User: What surface does this nanobody cover on its target, a bacterial DUF1844 domain-containing protein?

Target: MEAGEAQSQEPAAEETAGQEQARSDDAPEISFSTFVIGLSTQALMHLGEIPNPLSGKVESALPVAKQMIDIIGILWEKTHGNLNQGEQKLMDDVLYDLRMRYVEAVKRK

Starting nanobody: QLQLVESGGGLVQAGGSMRLSCAASRNILAYEMGWHRQAPGKQRELVAKIIGLIPTYADSVKGRFTISRDNTKNTVYLQMNSLKVEDTAVYYCAAREFKTKENYWGQGTQVTVSS

Predicted structure:
Amino acid sequence: MEAGEAQSQEPAAEETAGQEQARSDDAPEISFSTFVIGLSTQALMHLGEIPNPLSGKVESALPVAKQMIDIIGILWEKTHGNLNQGEQKLMDDVLYDLRMRYVEAVKRK
Amino acid sequence: QLQLVESGGGLVQAGGSMRLSCAASRNILAYEMGWHRQAPGKQRELVAKIIGLIPTYADSVKGRFTISRDNTKNTVYLQMNSLKVEDTAVYYCAAREFKTKENYWGQGTQVTVSS
Repeated sequence: MEAGEAQSQEPAAEETAGQEQARSDDAPEISFSTFVIGLSTQALMHLGEIPNPLSGKVESALPVAKQMIDIIGILWEKTHGNLNQGEQKLMDDVLYDLRMRYVEAVKRK
Repeated sequence: QLQLVESGGGLVQAGGSMRLSCAASRNILAYEMGWHRQAPGKQRELVAKIIGLIPTYADSVKGRFTISRDNTKNTVYLQMNSLKVEDTAVYYCAAREFKTKENYWGQGTQVTVSS
């Protein structure tokens, strides 16, 4: 009788070896916000702003970053009028922040 | 600069649960967010960190603690389950801006686990 174990109790010791396990535990609760955060994280990785969580290395690919940002821009347009206040604020903040970082990255190089 | 405010600490019995919150003063999208703790007489140690949606945990808390984030509220959480007396510490929220290497810390919140 597995009473009340809502959390995946896969040992967190697998985090360093089983990185798919971390994604698995959060996957059942997909929301618009987590989807946008995921895309934003990929854009940041390609901007060189954060490391790739799997490799631990910083990798820059500005054309890919721009593509990801443009995808988020399409979502911003297509979802207009259909987001709650928290979602709308997230979209506005993310898009503004990523675009500013992209411009900075292009100017530095 | 980025300001971090922890809340949710307090007294709890061993075996119990507690959830810590860390409110950030601006969006935390580009930060490595984490929780550290410092027990009396000990060095501050990493408990958990999260980059994007990918968490990493110290061995001592794996399977018991879960870090998560809600970027719509600029907030990071630490869910602590199956608490042990040895988890007693001041818990600090931390943010690291990877590009600049700057670190930001909250004031800390006391967690006390009684037997």

Expert: It covers a mostly helical face and an adjoining loop, where hydrophobic side chains lie beside charged ones. The structures are computer models, and every binding effect is predicted from them rather than measured.

User: With the starting nanobody as the reference, what does Phe98Leu do?

Expert: It is expected to reduce affinity. Phe98, in CDR3, rests against the target's Ile50, Pro51 and Val58. Leucine may cover that hydrophobic patch less well, but the variant cannot be placed reliably.

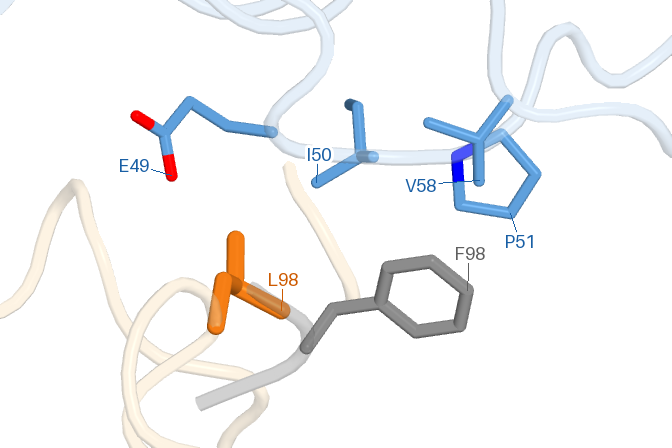
Phe98Leu, with the old side chain gray, the new one orange, and target Glu49, Ile50, Pro51 and Val58 blue. In every panel, a dashed line is a polar contact in that particular model; the discussion ignores those that don't recur across predictions.

User: And Ile51Val?

Expert: Predicted binding is about the same, so the reference stays. Ile51 in CDR2 touches target Pro53. Valine is one carbon smaller, and its contacts are uncertain.

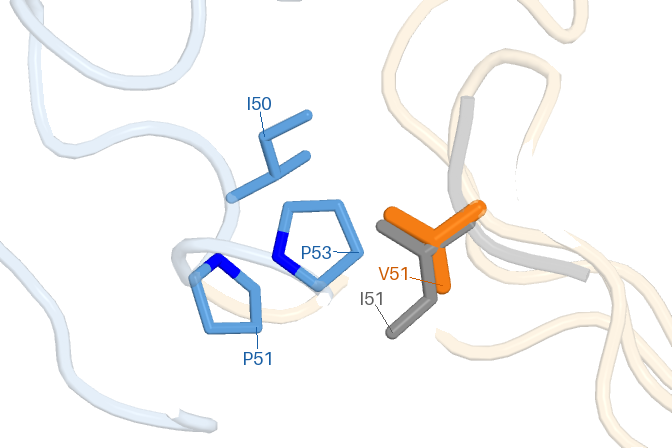
Ile51Val with target Ile50, Pro51 and Pro53.

User: What about Leu29Val + Leu53Phe?

Expert: This pair is predicted to bind worse. Leu29 in CDR1 meets target Ser40 and Leu44, while Leu53 in CDR2 meets target Ile37. Shorter reach at one site or extra bulk at the other could be responsible, though no dependable pose shows either.

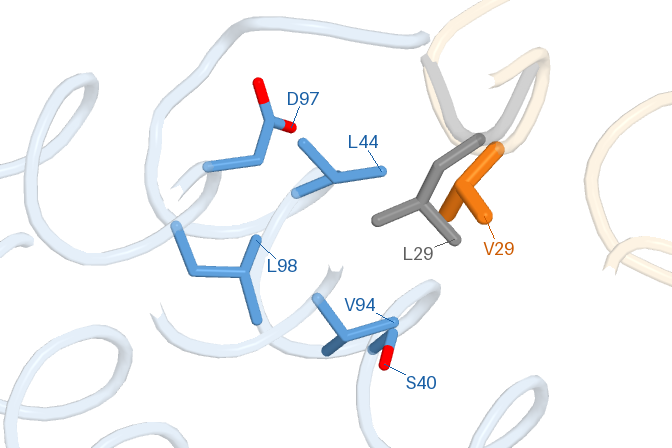
Leu29Val, overlaid on the earlier design's pose, with target Ser40, Leu44 and Val94.

User: Gly52Ala + Glu97Ala?

Expert: Expected affinity hardly changes, and neither is kept. Gly52 in CDR2 only grazes target Thr41, and Glu97 in CDR3 has no consistent partner, so there may be little to lose. The alanines' placement is unresolved.

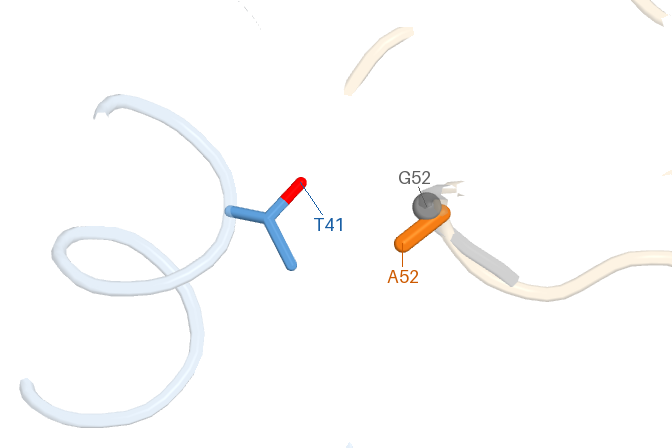
Gly52Ala beside target Thr41.

User: How does Leu29Tyr fare?

Expert: It is expected to enhance affinity and becomes the reference. The pose shifts, and tyrosine keeps leucine's contacts with target Ser40 and Leu44 while reaching Val94, Asp97 and Leu98. It also hydrogen-bonds to that aspartate. A ring tipped with a hydroxyl plausibly suits this hydrophobic site with an acidic edge.

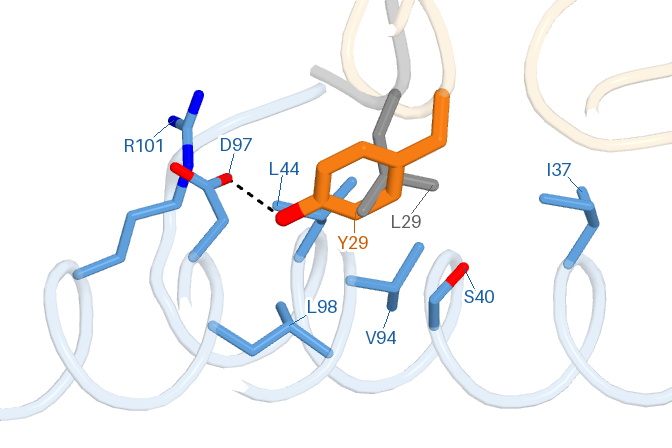
Leu29Tyr with target Ser40, Leu44, Val94, Asp97 and Leu98.

User: From there, Tyr29Phe + Gly52Lys?

Expert: The variant is predicted to bind far worse. Phenylalanine lacks the hydroxyl that bonds to target Asp97, and lysine adds a long, charged chain where glycine skims target Ile37 and Thr41. Either could hurt, but the new arrangement is uncertain.

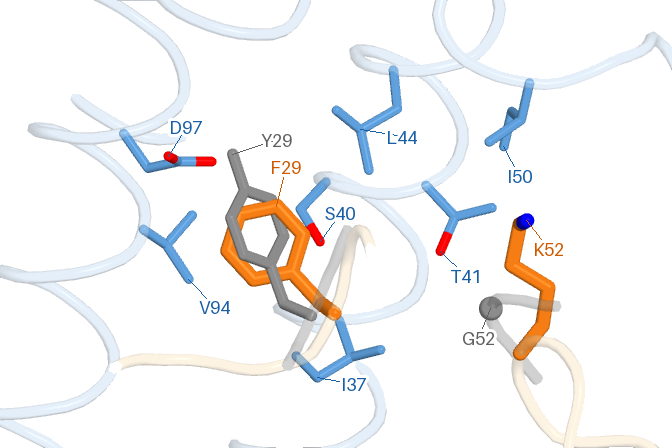
Tyr29Phe + Gly52Lys with target Ile37, Thr41, Leu44 and Asp97.

User: What does Phe98Leu do with the binder's Tyr29 present?

Expert: Predicted affinity is roughly unchanged, and the reference holds. Of target Ile50, Pro51 and Val58, leucine retains only Ile50. As the pose shifts, binder Ala30 leaves target Leu44, binder Ile54 leaves target Pro53, and binder Lys99 loses its salt bridge to target Glu49. A new bridge from binder Glu97 to target Arg101 may compensate. The same substitution can thus fare differently in different backgrounds.

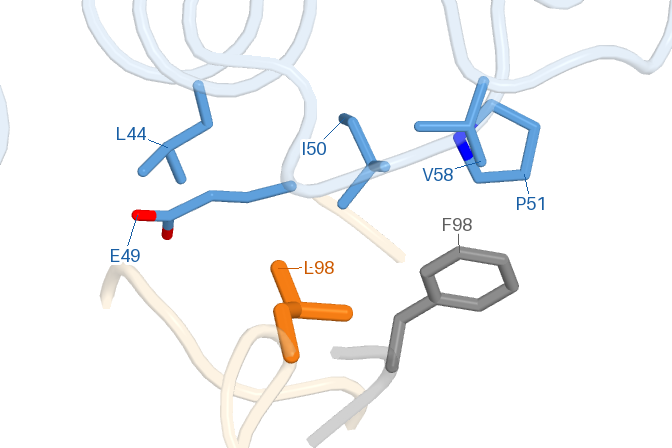
Phe98Leu with target Leu44, Ile50, Pro51 and Val58.

User: And Lys99Asp?

Expert: That is expected to reduce affinity sharply. Lys99 in CDR3 pairs with target Glu49, although the target's positive Arg108 is also close. Aspartate probably turns attraction to the glutamate into repulsion, though there is no trustworthy pose to confirm it.

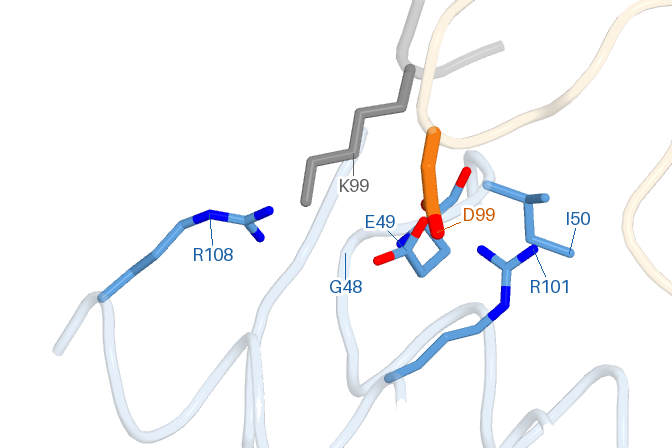
Lys99Asp, overlaid on the earlier design's pose, with target Glu49, Arg101 and Arg108.

User: Tyr29Leu + Lys99His?

Expert: Much worse binding is predicted. Leucine cannot make tyrosine's hydrogen bond to target Asp97, and mostly neutral histidine is a poor salt-bridge partner for target Glu49. Both losses may matter, but the variant's contacts are unresolved.

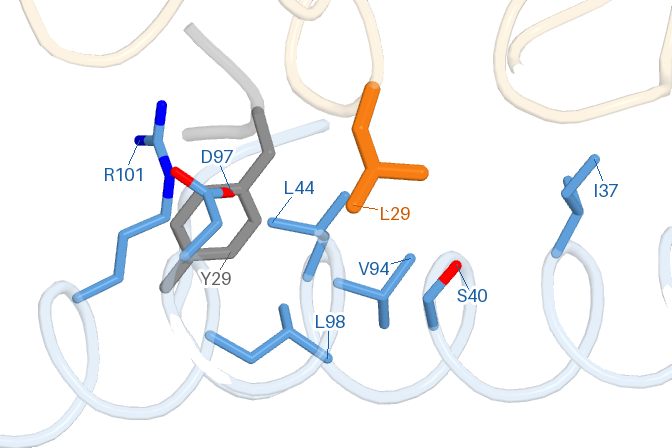
Tyr29Leu with target Ser40, Leu44, Val94, Asp97 and Leu98.

User: What about Ile51Val + Phe98Tyr?

Expert: Together they are predicted to bind better, and both enter the reference. In a shifted pose, binder residue 51 trades target Pro53 for a light touch on Ile50. The ring at 98 keeps target Ile50 and exchanges Pro51 and Val58 for Leu44 and Glu49. Binder Glu97 gains a salt bridge to target Arg101, while binder Ala30 and Ile54 lose their packing. The benefit may come from this overall rearrangement, and neither substitution can be credited alone.

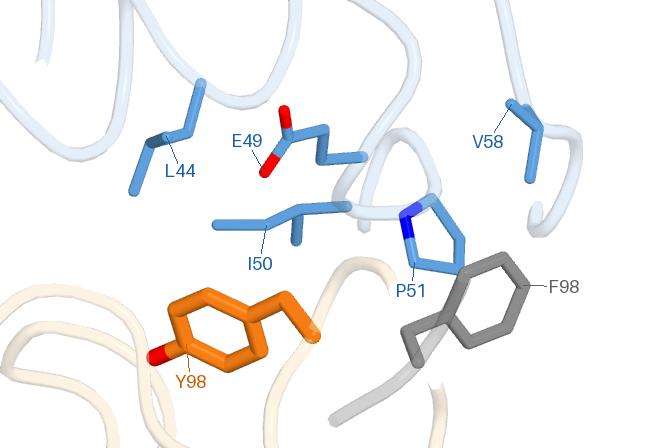
Phe98Tyr with target Leu44, Glu49, Ile50, Pro51 and Val58.

User: Then Tyr98Phe + Lys99Arg?

Expert: This round is expected to enhance affinity and supplies the new reference. Phenylalanine keeps the contacts with target Leu44, Glu49 and Ile50, suggesting the hydroxyl is dispensable. Arginine lies against target Glu49, as lysine does in the shifted pose, and binder Val51 now settles onto target Ile50. Closer packing may help, but arginine is near the target's positive Arg101 as well as Arg108, so the contacts explain the gain only partly.

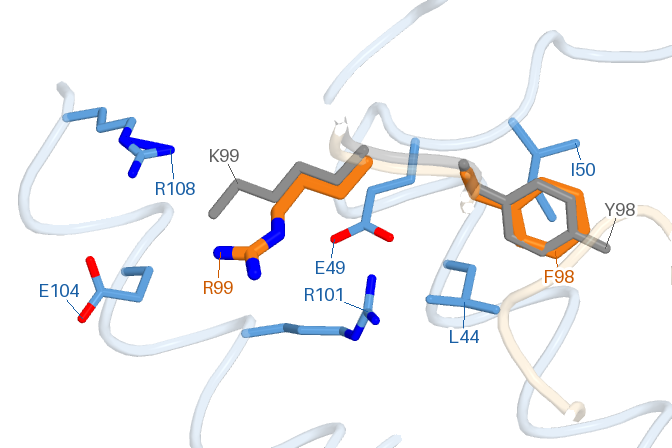
Tyr98Phe + Lys99Arg with target Leu44, Glu49, Ile50, Arg101 and Arg108.

User: Phe98Tyr + Arg99His?

Expert: The model predicts worse binding. Tyrosine touches the same target residues as phenylalanine, while histidine stays against target Glu49, adds a hydrogen bond to it and avoids arginine's like-charge neighbors. That looks favorable, so the contacts do not account for the decline.

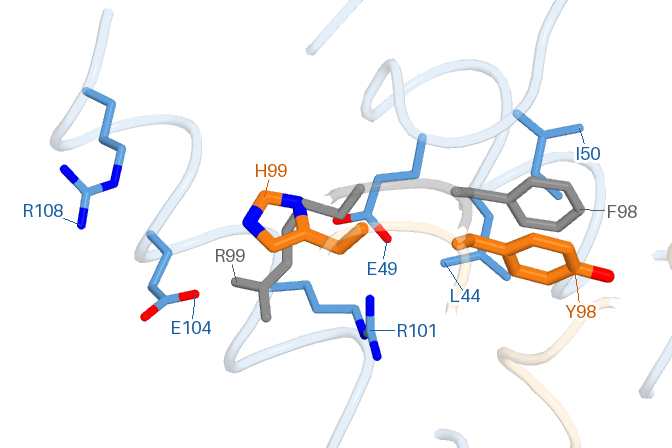
Phe98Tyr + Arg99His with target Leu44, Glu49, Ile50 and Arg108.

User: How about Tyr29Asp + Gly52Leu?

Expert: These are expected to reduce affinity greatly. The nanobody adopts a different pose, with its Asp29 against target Ile37 and Leu90, and its Leu52 against target Ile37, Ser40, Thr41 and Leu44. Tyrosine's packing and hydrogen bond are gone. Aspartate may be repelled by target Asp97, and leucine may need more room than the old pose allows.

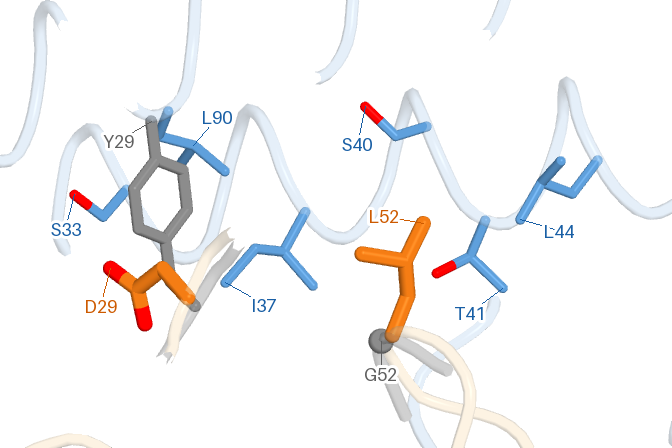
Tyr29Asp + Gly52Leu, with the old binder overlaid on the new pose, near target Ile37, Thr41, Leu44 and Leu90.

User: And Phe98Ile?

Expert: It is predicted to bind far worse. Isoleucine still meets target Leu44, Glu49 and Ile50, so the identity of its partners gives no explanation. Branching next to the backbone may fit less well than a flat ring. Leucine, which branches farther out, is tolerated in one earlier background but not the other.

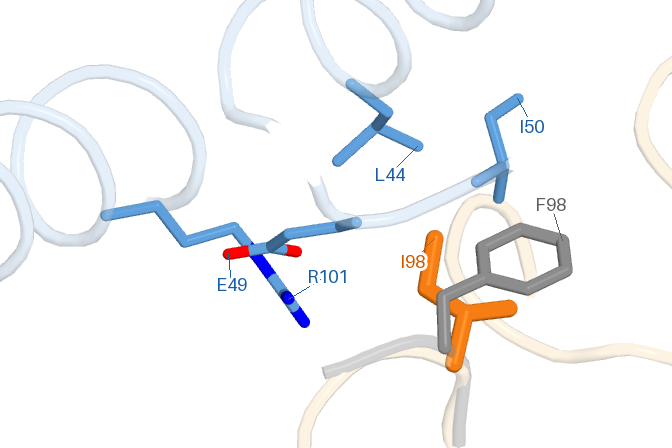
Phe98Ile with target Leu44, Glu49, Ile50 and Arg101.

User: Tyr29Phe + Gly52Leu?

Expert: A large reduction in affinity is expected. The hydroxyl that bonds to target Asp97 disappears, and bulk replaces the glycine beside target Ile37 and Thr41. Lost bonding and crowding are both plausible, but no reliable structure distinguishes them.

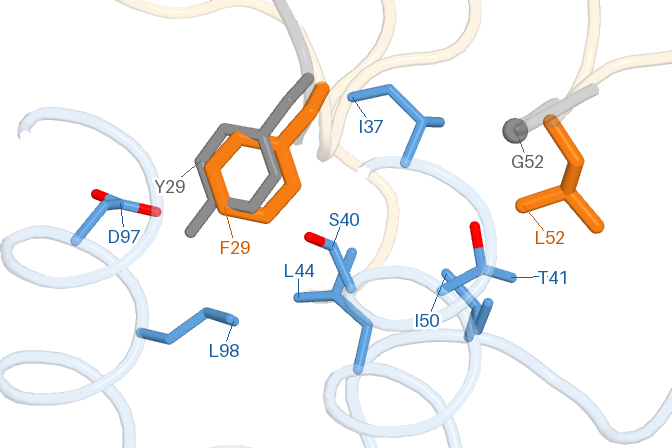
Tyr29Phe + Gly52Leu with target Ile37, Thr41, Leu44 and Asp97.

User: What about Asn27Lys + Tyr29Phe?

Expert: This pair is predicted to bind much worse. Asn27 in CDR1 brushes target Leu90, Asp93 and Val94, whereas lysine leans on Asp93. Binder Phe29 keeps target Val94 and Asp97 but loses Ser40, Leu44, Leu98 and the hydrogen bond. The hydroxyl may help seat the whole ring, although Tyr29Phe is never tested alone.

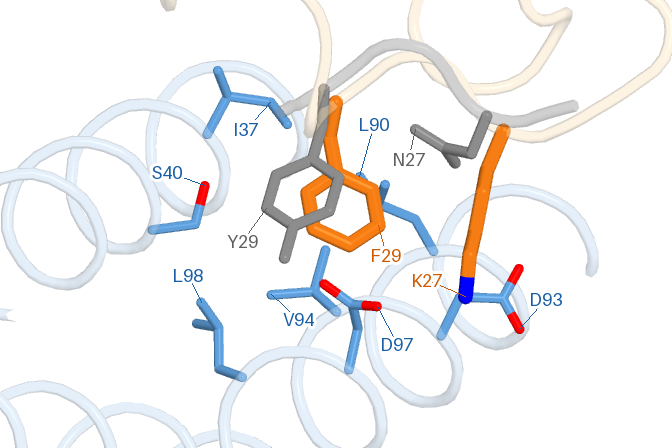
Asn27Lys + Tyr29Phe with target Leu90, Asp93, Val94 and Asp97.

User: Which design ranks highest?

Expert: The one carrying Leu29Tyr + Ile51Val + Lys99Arg. It is predicted to bind far better than the start, and its interface is modelled with moderate confidence.

Its sequence: QLQLVESGGGLVQAGGSMRLSCAASRNIYAYEMGWHRQAPGKQRELVAKIVGLIPTYADSVKGRFTISRDNTKNTVYLQMNSLKVEDTAVYYCAAREFRTKENYWGQGTQVTVSS

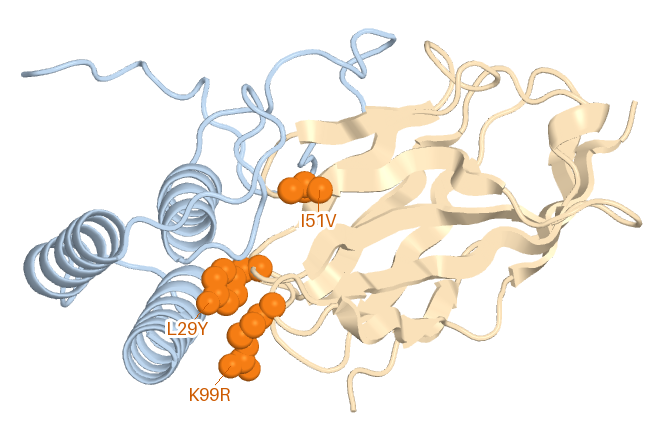
The whole final complex, with the target pale blue, the binder pale orange and side chains that differ from the start as orange spheres.

User: So what does this target want from a binder?

Expert: The predictions favor two aromatic anchors. Tyrosine at binder position 29, the only substitution to show a gain on its own, spans target Leu44, Val94 and Leu98 and hydrogen-bonds to Asp97. Phenylalanine at binder position 98 covers target Leu44, Glu49 and Ile50.

Beside it, they favor a long, positive side chain at 99, facing target Glu49. Arginine there and valine at 51 belong to the top design, though each gains only alongside another substitution. In support, binder Glu97 pairs with target Arg101, binder Leu53 meets target Thr34 and Ile37, and the nanobody's framework residues Asn71 and Thr72 cover target Ile37, Gly86, Glu87 and Leu90.

The predictions argue against aspartate at binder position 99 and isoleucine at 98. Less directly, because the evidence comes from paired substitutions, they also disfavor histidine at 99, bulky side chains at 52 and replacing Tyr29.